The target is a NUDIX hydrolase from an unclassified Rathayibacter.

Target sequence: MRKGSDALGAKPLLQLCCAAKCIDLDGNILLIKRSKEPRKGAWSLPGGRIEPGETASDAAARELLEETGIVASRLKFHGISEYFDPRFHLVVLVYEVLSWSGVASQGDDALLTDWVKPDALCRLDHTEDLLRDALH

Starting minibinder sequence: MSSEEYIEKLVEGKLTKEDQRDALRLAAETDDKEAKADYEAVLRDIVLKTKDEDLKEKAKKAMKEVAKGNKKYKEEVFNVIEAIIDEQ

Predicted complex (target, then binder):
Amino acid sequence: MRKGSDALGAKPLLQLCCAAKCIDLDGNILLIKRSKEPRKGAWSLPGGRIEPGETASDAAARELLEETGIVASRLKFHGISEYFDPRFHLVVLVYEVLSWSGVASQGDDALLTDWVKPDALCRLDHTEDLLRDALH
Amino acid sequence: MSSEEYIEKLVEGKLTKEDQRDALRLAAETDDKEAKADYEAVLRDIVLKTKDEDLKEKAKKAMKEVAKGNKKYKEEVFNVIEAIIDEQ
Repeated sequence: MRKGSDALGAKPLLQLCCAAKCIDLDGNILLIKRSKEPRKGAWSLPGGRIEPGETASDAAARELLEETGIVASRLKFHGISEYFDPRFHLVVLVYEVLSWSGVASQGDDALLTDWVKPDALCRLDHTEDLLRDALH
Repeated sequence: MSSEEYIEKLVEGKLTKEDQRDALRLAAETDDKEAKADYEAVLRDIVLKTKDEDLKEKAKKAMKEVAKGNKKYKEEVFNVIEAIIDEQ
């Protein structure tokens, strides 16, 4: 009898995630330094797993608030970005934050935030596919 | 019109000059944080889309000063964005 191939067959579980894209007046994008795998230490959009009982847009707003202190008021679906490697399979629903309040700040000492000019991304270790998809 | 409706019109590209002038006034007058954020999103869009680079840079600088708490720039923000709207 054959077992299922997902978790038991060494293939990673498919995870549904969200991301929040904020762009300031200078065209800079709000990024956080990832504290968890995959890509721990890389700069990326605020985001995380979509939890049971919340919409993807509510998840994006929740993660944005938790990681940066920014309170999203209006969000618009932007698109989907996919990430997979031998250990992870993520489908990320990307939301553009149309209106927000608050000032971006670091959360706990483990999280860094910054407003990054898109031209400067090449000088940072960052989640290349996600940011290409979010900026395109 | 509610602040949410301003965002809907912004997304659809249907804000009139009158809508934009109202958003400018409402951004200054509104205490509700969510509504204020919506009006300010309209102002950012106005500034980012203008082809008048001198007014764009003046607006950006003044808006950054207000965001830092320098309230003396509030009148400049209003005047520069109003000028941008008038030139459209």

Calculation, not experiment, supplied every structure and every verdict on whether a change strengthened, weakened or maintained binding.

## Step 1: Tyr73Leu

Tyr73, in the binder's fifth helix, had no lasting contact with the target and was replaced by leucine. Predicted affinity fell sharply, and the starting design remained the incumbent. Leu73 did not engage the target either, but the binder settled in a different position, and its Val47 lost touch with target Leu25. The aromatic ring may have supported the helical bundle, affecting the interface indirectly.

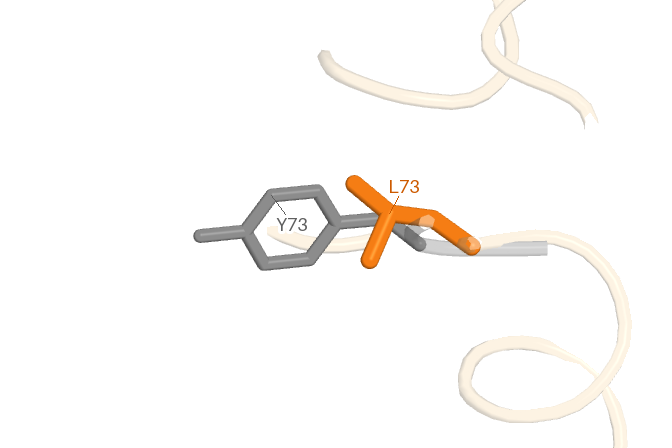
Tyr73Leu, with the old binder superimposed on the new pose and no target residue near enough to draw; close-ups show old side chains in gray, new ones in orange and target residues in blue. Here and below, any dashes link polar atoms that lie close in one sampled model; some don't hold up in repeat predictions, and the text doesn't count them.

## Step 2: Glu4Leu

Glu4, in the binder's first helix, lay against target Arg74 and formed a salt bridge with it. The change to leucine was strongly disfavored by the calculation. The variant could not be placed reliably on the target, so its contacts were unknown. Leucine cannot pair with a charge, which may have mattered in this sequence, but that did not establish a general need for the salt bridge.

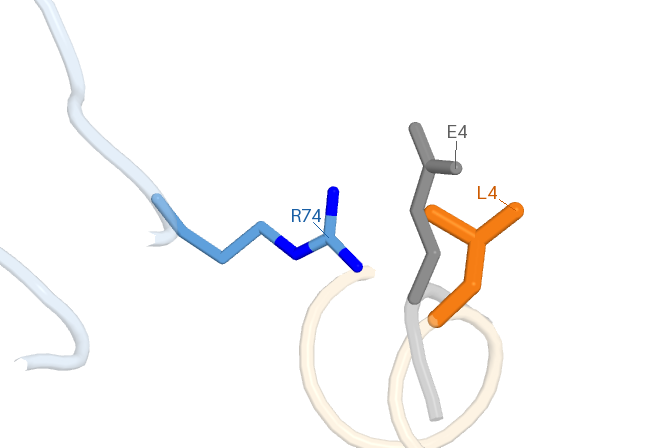
Glu4Leu beside target Arg74, with the variant superimposed on the earlier design's pose.

## Step 3: Asp38Tyr and Ala41Tyr

Two residues in the binder's third helix became tyrosine. Asp38 had rested against target Arg74, paired with its charge and hydrogen-bonded to target Ser99, which Ala41 also touched. The variant underperformed badly in silico and gave no dependable binding mode. Two bulky rings probably crowded a closely fitted patch while removing a useful carboxylate, though neither change was tested alone.

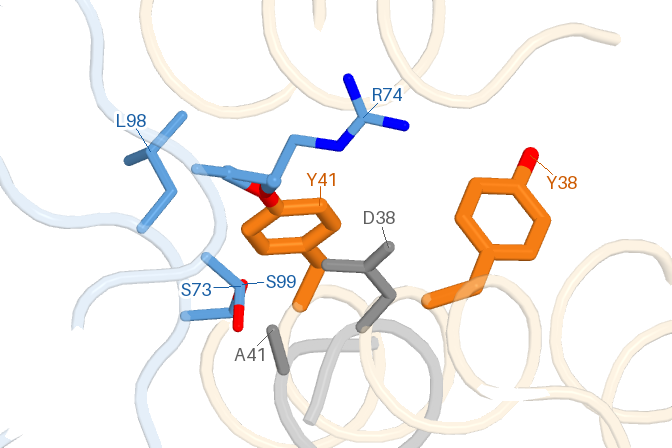
Asp38Tyr and Ala41Tyr with target Ser73, Arg74, Leu98 and Ser99.

## Step 4: Glu4Leu and Asp31Lys

Leucine again replaced the binder's Glu4, a salt-bridge partner of target Arg74, while Asp31, a binder loop residue with no persistent target contact, became lysine. The pair was computed to be highly unfavorable, and the binder's placement was uncertain. Glu4Leu alone had behaved similarly, so this showed only that the charge reversal in the loop did not rescue it.

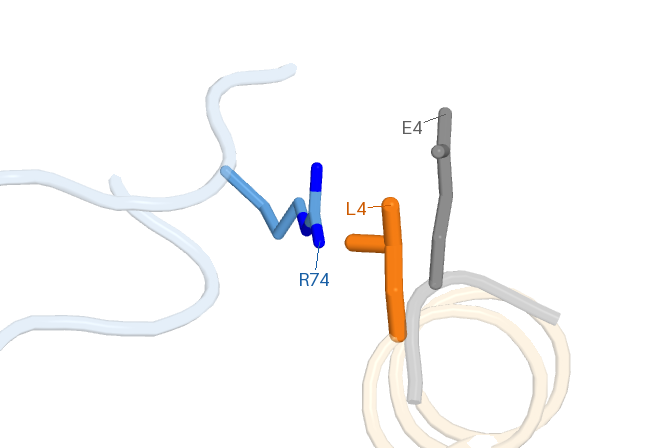
Glu4Leu and target Arg74, with the variant overlaid on the earlier design's pose.

## Step 5: Glu87Val

Near the end of the binder's fifth helix, Glu87 made no regular contact with the target. Changing it to valine was expected to reduce affinity greatly, and no trustworthy complex emerged. The contacts did not explain this. Valine is a poor helix former and the change removed a surface charge, but either cause was speculative.

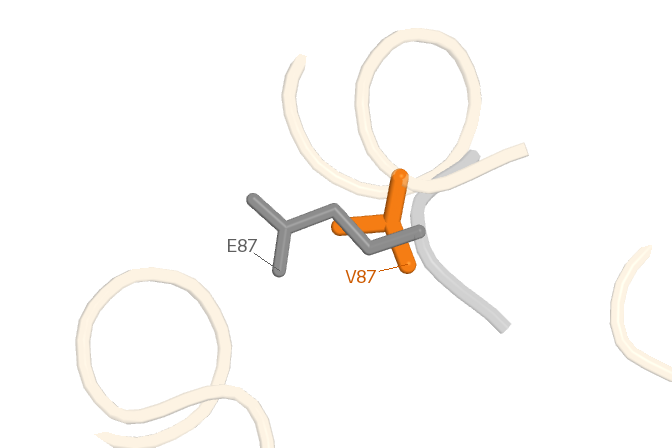
Glu87Val, with the variant overlaid on the earlier design's pose and no target residue close enough to show.

## Step 6: Glu4Leu and Asp38Gln

The binder's Glu4 and Asp38, both salt-bridged to target Arg74, became leucine and glutamine; Asp38 had also hydrogen-bonded to target Ser99. Predicted affinity dropped steeply, and the calculation found no convincing arrangement of the two proteins. Glutamine can form hydrogen bonds but is neutral and longer than aspartate, so it may have suited this site poorly. Its effect could not be separated from that of Glu4Leu.

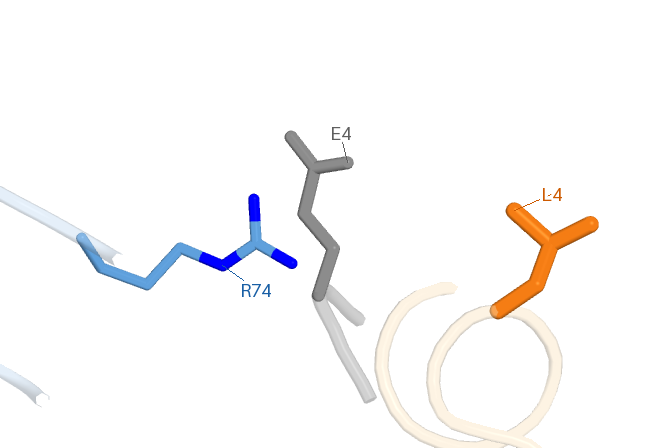
Glu4Leu next to target Arg74, with the variant placed on the earlier design's pose.

## Step 7: Arg44Ser

Arg44, in the binder's third helix, lay against target Leu25 and Trp100 and hydrogen-bonded to the backbone of target Leu98. Its replacement by serine was heavily disfavored by the calculation, leaving the binding geometry unresolved. Arginine offers a long surface for packing and a tip that donates hydrogen bonds. Serine was probably too short to do either job here.

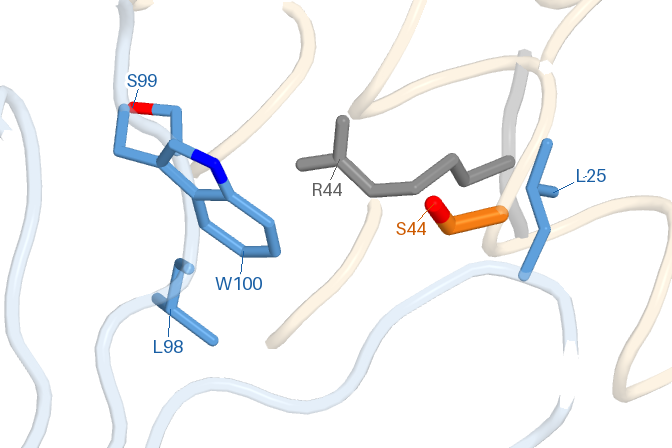
Arg44Ser with target Leu25, Leu98, Ser99 and Trp100, the variant superimposed on the earlier design's pose.

## Step 8: Lys60Arg

Lys60, in the binder's fourth helix, touched the target's loop residues Leu25 and Asp26 and formed a salt bridge with the latter. The arginine variant outperformed the starting design in silico and became the incumbent.

Arg60 kept the Leu25 contact and the salt bridge, although it no longer packed closely with Asp26. Elsewhere, binder Val11 reached target Leu98 and binder Arg44 met target Asp24. Arginine's flat guanidinium group may have paired better with the carboxylate and seated the binder more snugly.

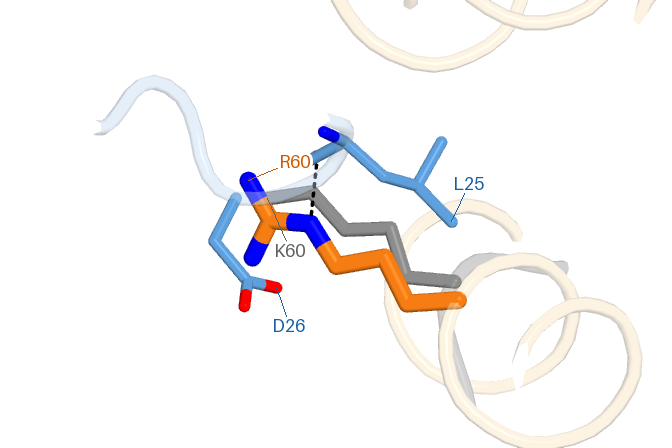
Lys60Arg with target Leu25 and Asp26.

## Step 9: Glu5Asp and Ala62Leu

With Arg60 carried forward, Glu5 in the binder's first helix became aspartate and Ala62 in its fourth became leucine. Neither original residue had a stable target contact. Predicted affinity fell, and the pair was dropped. The new side chains also stayed clear of the target, so the contacts offered no explanation. Aspartate's weaker helix preference or leucine's bulk may have disturbed the binder itself.

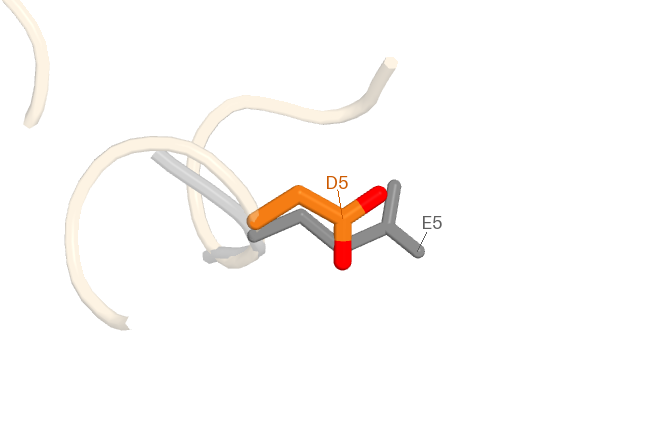
Glu5Asp, with no target residue near enough to be drawn.

## Step 10: Glu4Leu and Lys64Arg

This step changed binder residues at opposite ends of the interface: Glu4, salt-bridged to target Arg74, became leucine, and Lys64 in the fourth helix, salt-bridged to target Asp26, became arginine. The combination was computed to be far less favorable than the incumbent. With no reliable model of the complex, the loss could not be traced to either site.

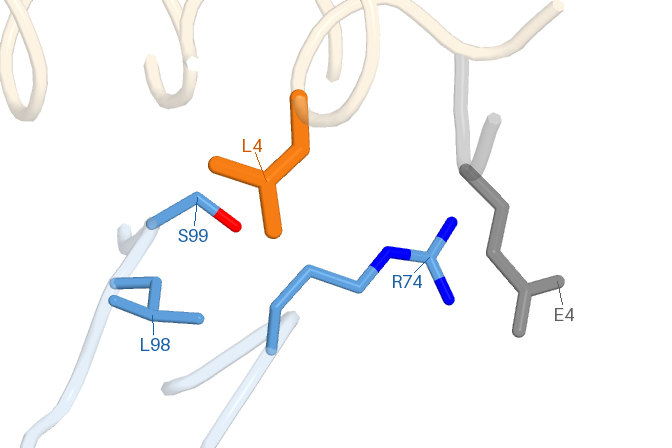
Glu4Leu with target Arg74, Leu98 and Ser99, the variant overlaid on the earlier design's pose.

## Step 11: Lys64Arg

The binder's Lys64, which paired with target Asp26, was now changed to arginine on its own. The variant underperformed the incumbent in silico. Arg64 retained the salt bridge, so no lost contact accounted for the result. With binder Arg60 already engaging Asp26, another large guanidinium group may have been harder to accommodate than lysine's compact amine.

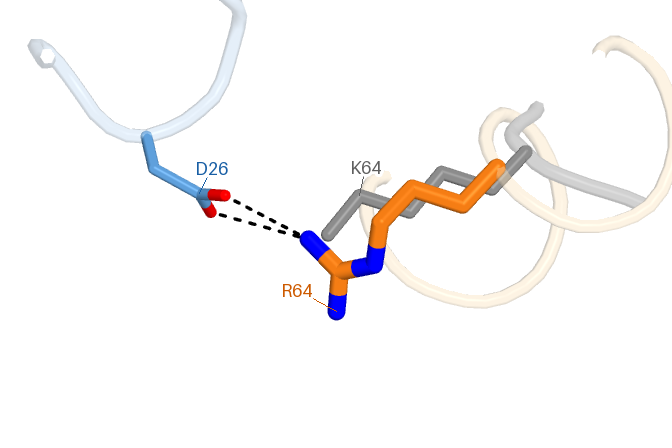
Lys64Arg and target Asp26.

## Step 12: Glu4Ser and Glu34Gln

Glu4 and Glu34, in the binder's first and third helices, each formed a salt bridge with target Arg74, and Glu4 also leaned against it. They became serine and glutamine. The calculation strongly disfavored the pair and could not settle on a binding mode. Leaving binder Asp38 as the only acidic partner of Arg74 may have been too costly, and serine offered little packing surface. The individual effects remained unknown.

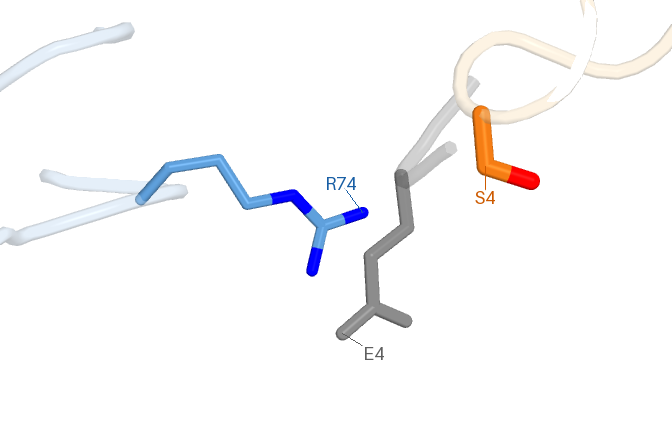
Glu4Ser beside target Arg74, with the variant placed on the earlier design's pose.

## Step 13: Glu4Leu and Thr50Val

The binder's Glu4, still touching and charge-paired with target Arg74, became leucine. Thr50, a binder loop residue with no sustained target contact, became valine. Together the changes were expected to enhance affinity, and this design, which retained Arg60, became the incumbent.

Leu4 rested against Arg74 without a salt bridge, while Val50 remained off the interface. Leucine plausibly covered the nonpolar stem of the arginine while binder Glu34 and Asp38 satisfied its charge. Yet every earlier variant containing Glu4Leu had fared far worse, so its acceptance appeared to depend on context. Val50, which swapped a hydroxyl for a methyl group, may have steadied the binder, and Arg60 may have helped. Neither new change was tested alone on the Arg60 design, so neither could be credited.

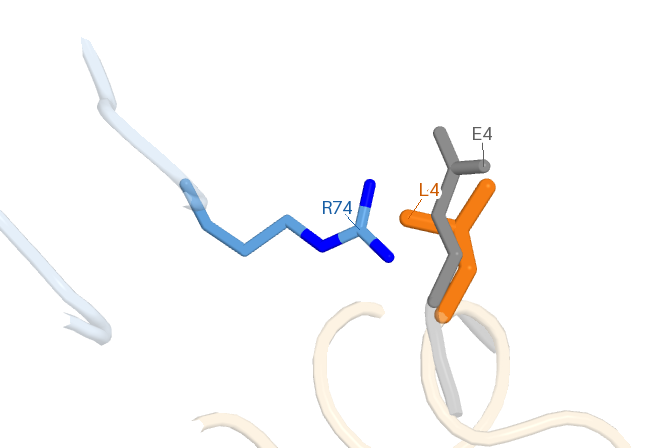
Glu4Leu with target Arg74.

## Step 14: Lys64Arg

On the design carrying Leu4, Val50 and Arg60, arginine replaced the binder's Lys64, the salt-bridge partner of target Asp26. Predicted affinity declined, and lysine was kept. Arg64 preserved the salt bridge, and binder Arg60 even gained a hydrogen bond to the backbone of target Leu25. The contacts alone did not explain the decline, although crowding around Asp26 would fit both this result and step 11.

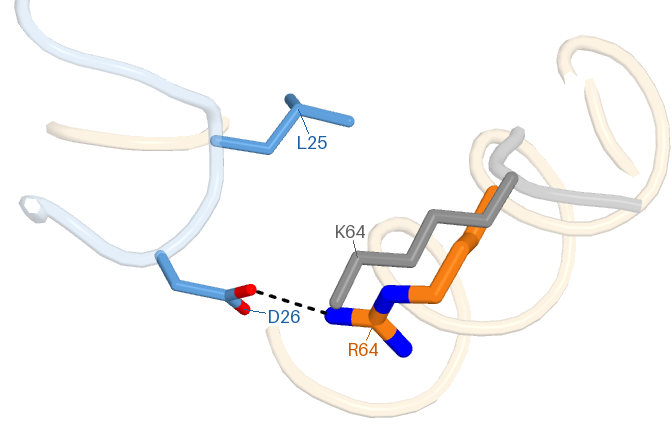
Lys64Arg with target Leu25 and Asp26.

## Step 15: Asp38Glu and Leu48Val

In the binder's third helix, Asp38, which engaged target Arg74 and Ser99, was lengthened to glutamate, and Leu48, which touched target Leu25, was shortened to valine. The variant fell far short of the incumbent in silico and could not be positioned with any certainty. Charge and hydrophobicity were conserved, suggesting that shape mattered. Glutamate may have overshot its partners, or valine may have failed to reach Leu25.

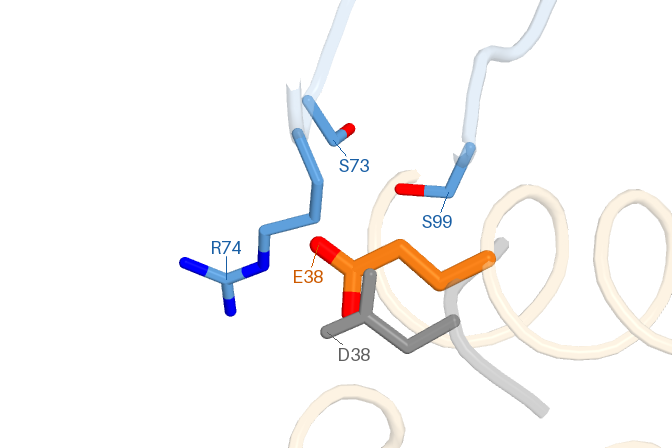
Asp38Glu with target Ser73, Arg74 and Ser99, the variant superimposed on the earlier design's pose.

## Step 16: Met63Val

Met63, in the binder's fourth helix, lay against target Leu25 and was changed to valine. Predicted affinity was essentially unchanged, and the incumbent stayed. Val63 still touched Leu25, binder Lys64 now did too, and binder Arg60 hydrogen-bonded to its backbone. A smaller hydrophobic residue seemed sufficient here, perhaps because its neighbors helped cover the leucine.

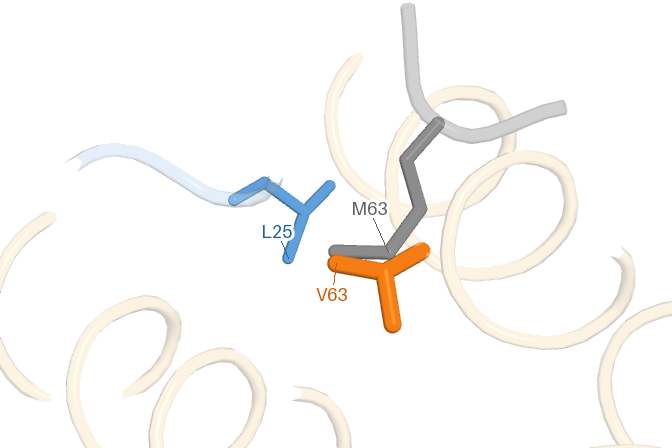
Met63Val and target Leu25.

## The final design

The best design came from step 13 and carried Glu4Leu, Thr50Val and Lys60Arg. It far outperformed the starting design in silico, and its interface was predicted with confidence.

Final sequence: MSSLEYIEKLVEGKLTKEDQRDALRLAAETDDKEAKADYEAVLRDIVLKVKDEDLKEKARKAMKEVAKGNKKYKEEVFNVIEAIIDEQ

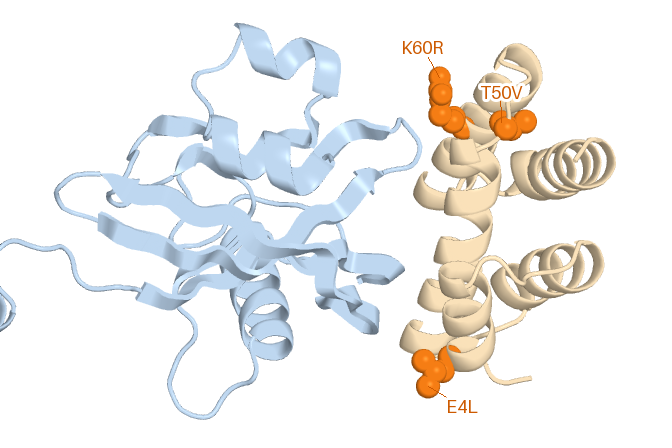
The whole final complex, with the target in pale blue, the binder in pale orange and side chains that differ from the start as orange spheres.

## What the predictions favored

Around target Arg74, the predictions favored acidic and nonpolar partners together: binder Glu34 and Asp38 paired with its charge, while Leu4 and Ile7 lay alongside it. Leucine at position 4 was favored only in the company of Val50 and Arg60. Every variant that altered Glu34 or Asp38 was strongly disfavored, though each included another change.

In the middle, binder Arg44 appeared to need its length and hydrogen-bonding tip. It bonded to the backbones of target Ile23 and Leu98 and touched target Asp24, Leu25 and Trp100. The small binder residues Ala37 and Ala41 fitted against target Trp100 and Ser99, respectively, while binder Val11 met target Lys76.

At the target's loop, Leu25 was covered by the binder's hydrophobic Val47, Leu48 and Met63, with valine tolerated at position 63. Target Asp26 was best served by arginine at binder position 60 and lysine at 64.

The predictions argued against shortening Arg44, placing arginine at both 60 and 64, or introducing tyrosines at 38 and 41 together. They also warned against treating binder positions outside the interface as free to vary, since Tyr73Leu and Glu87Val each caused a large loss of predicted affinity.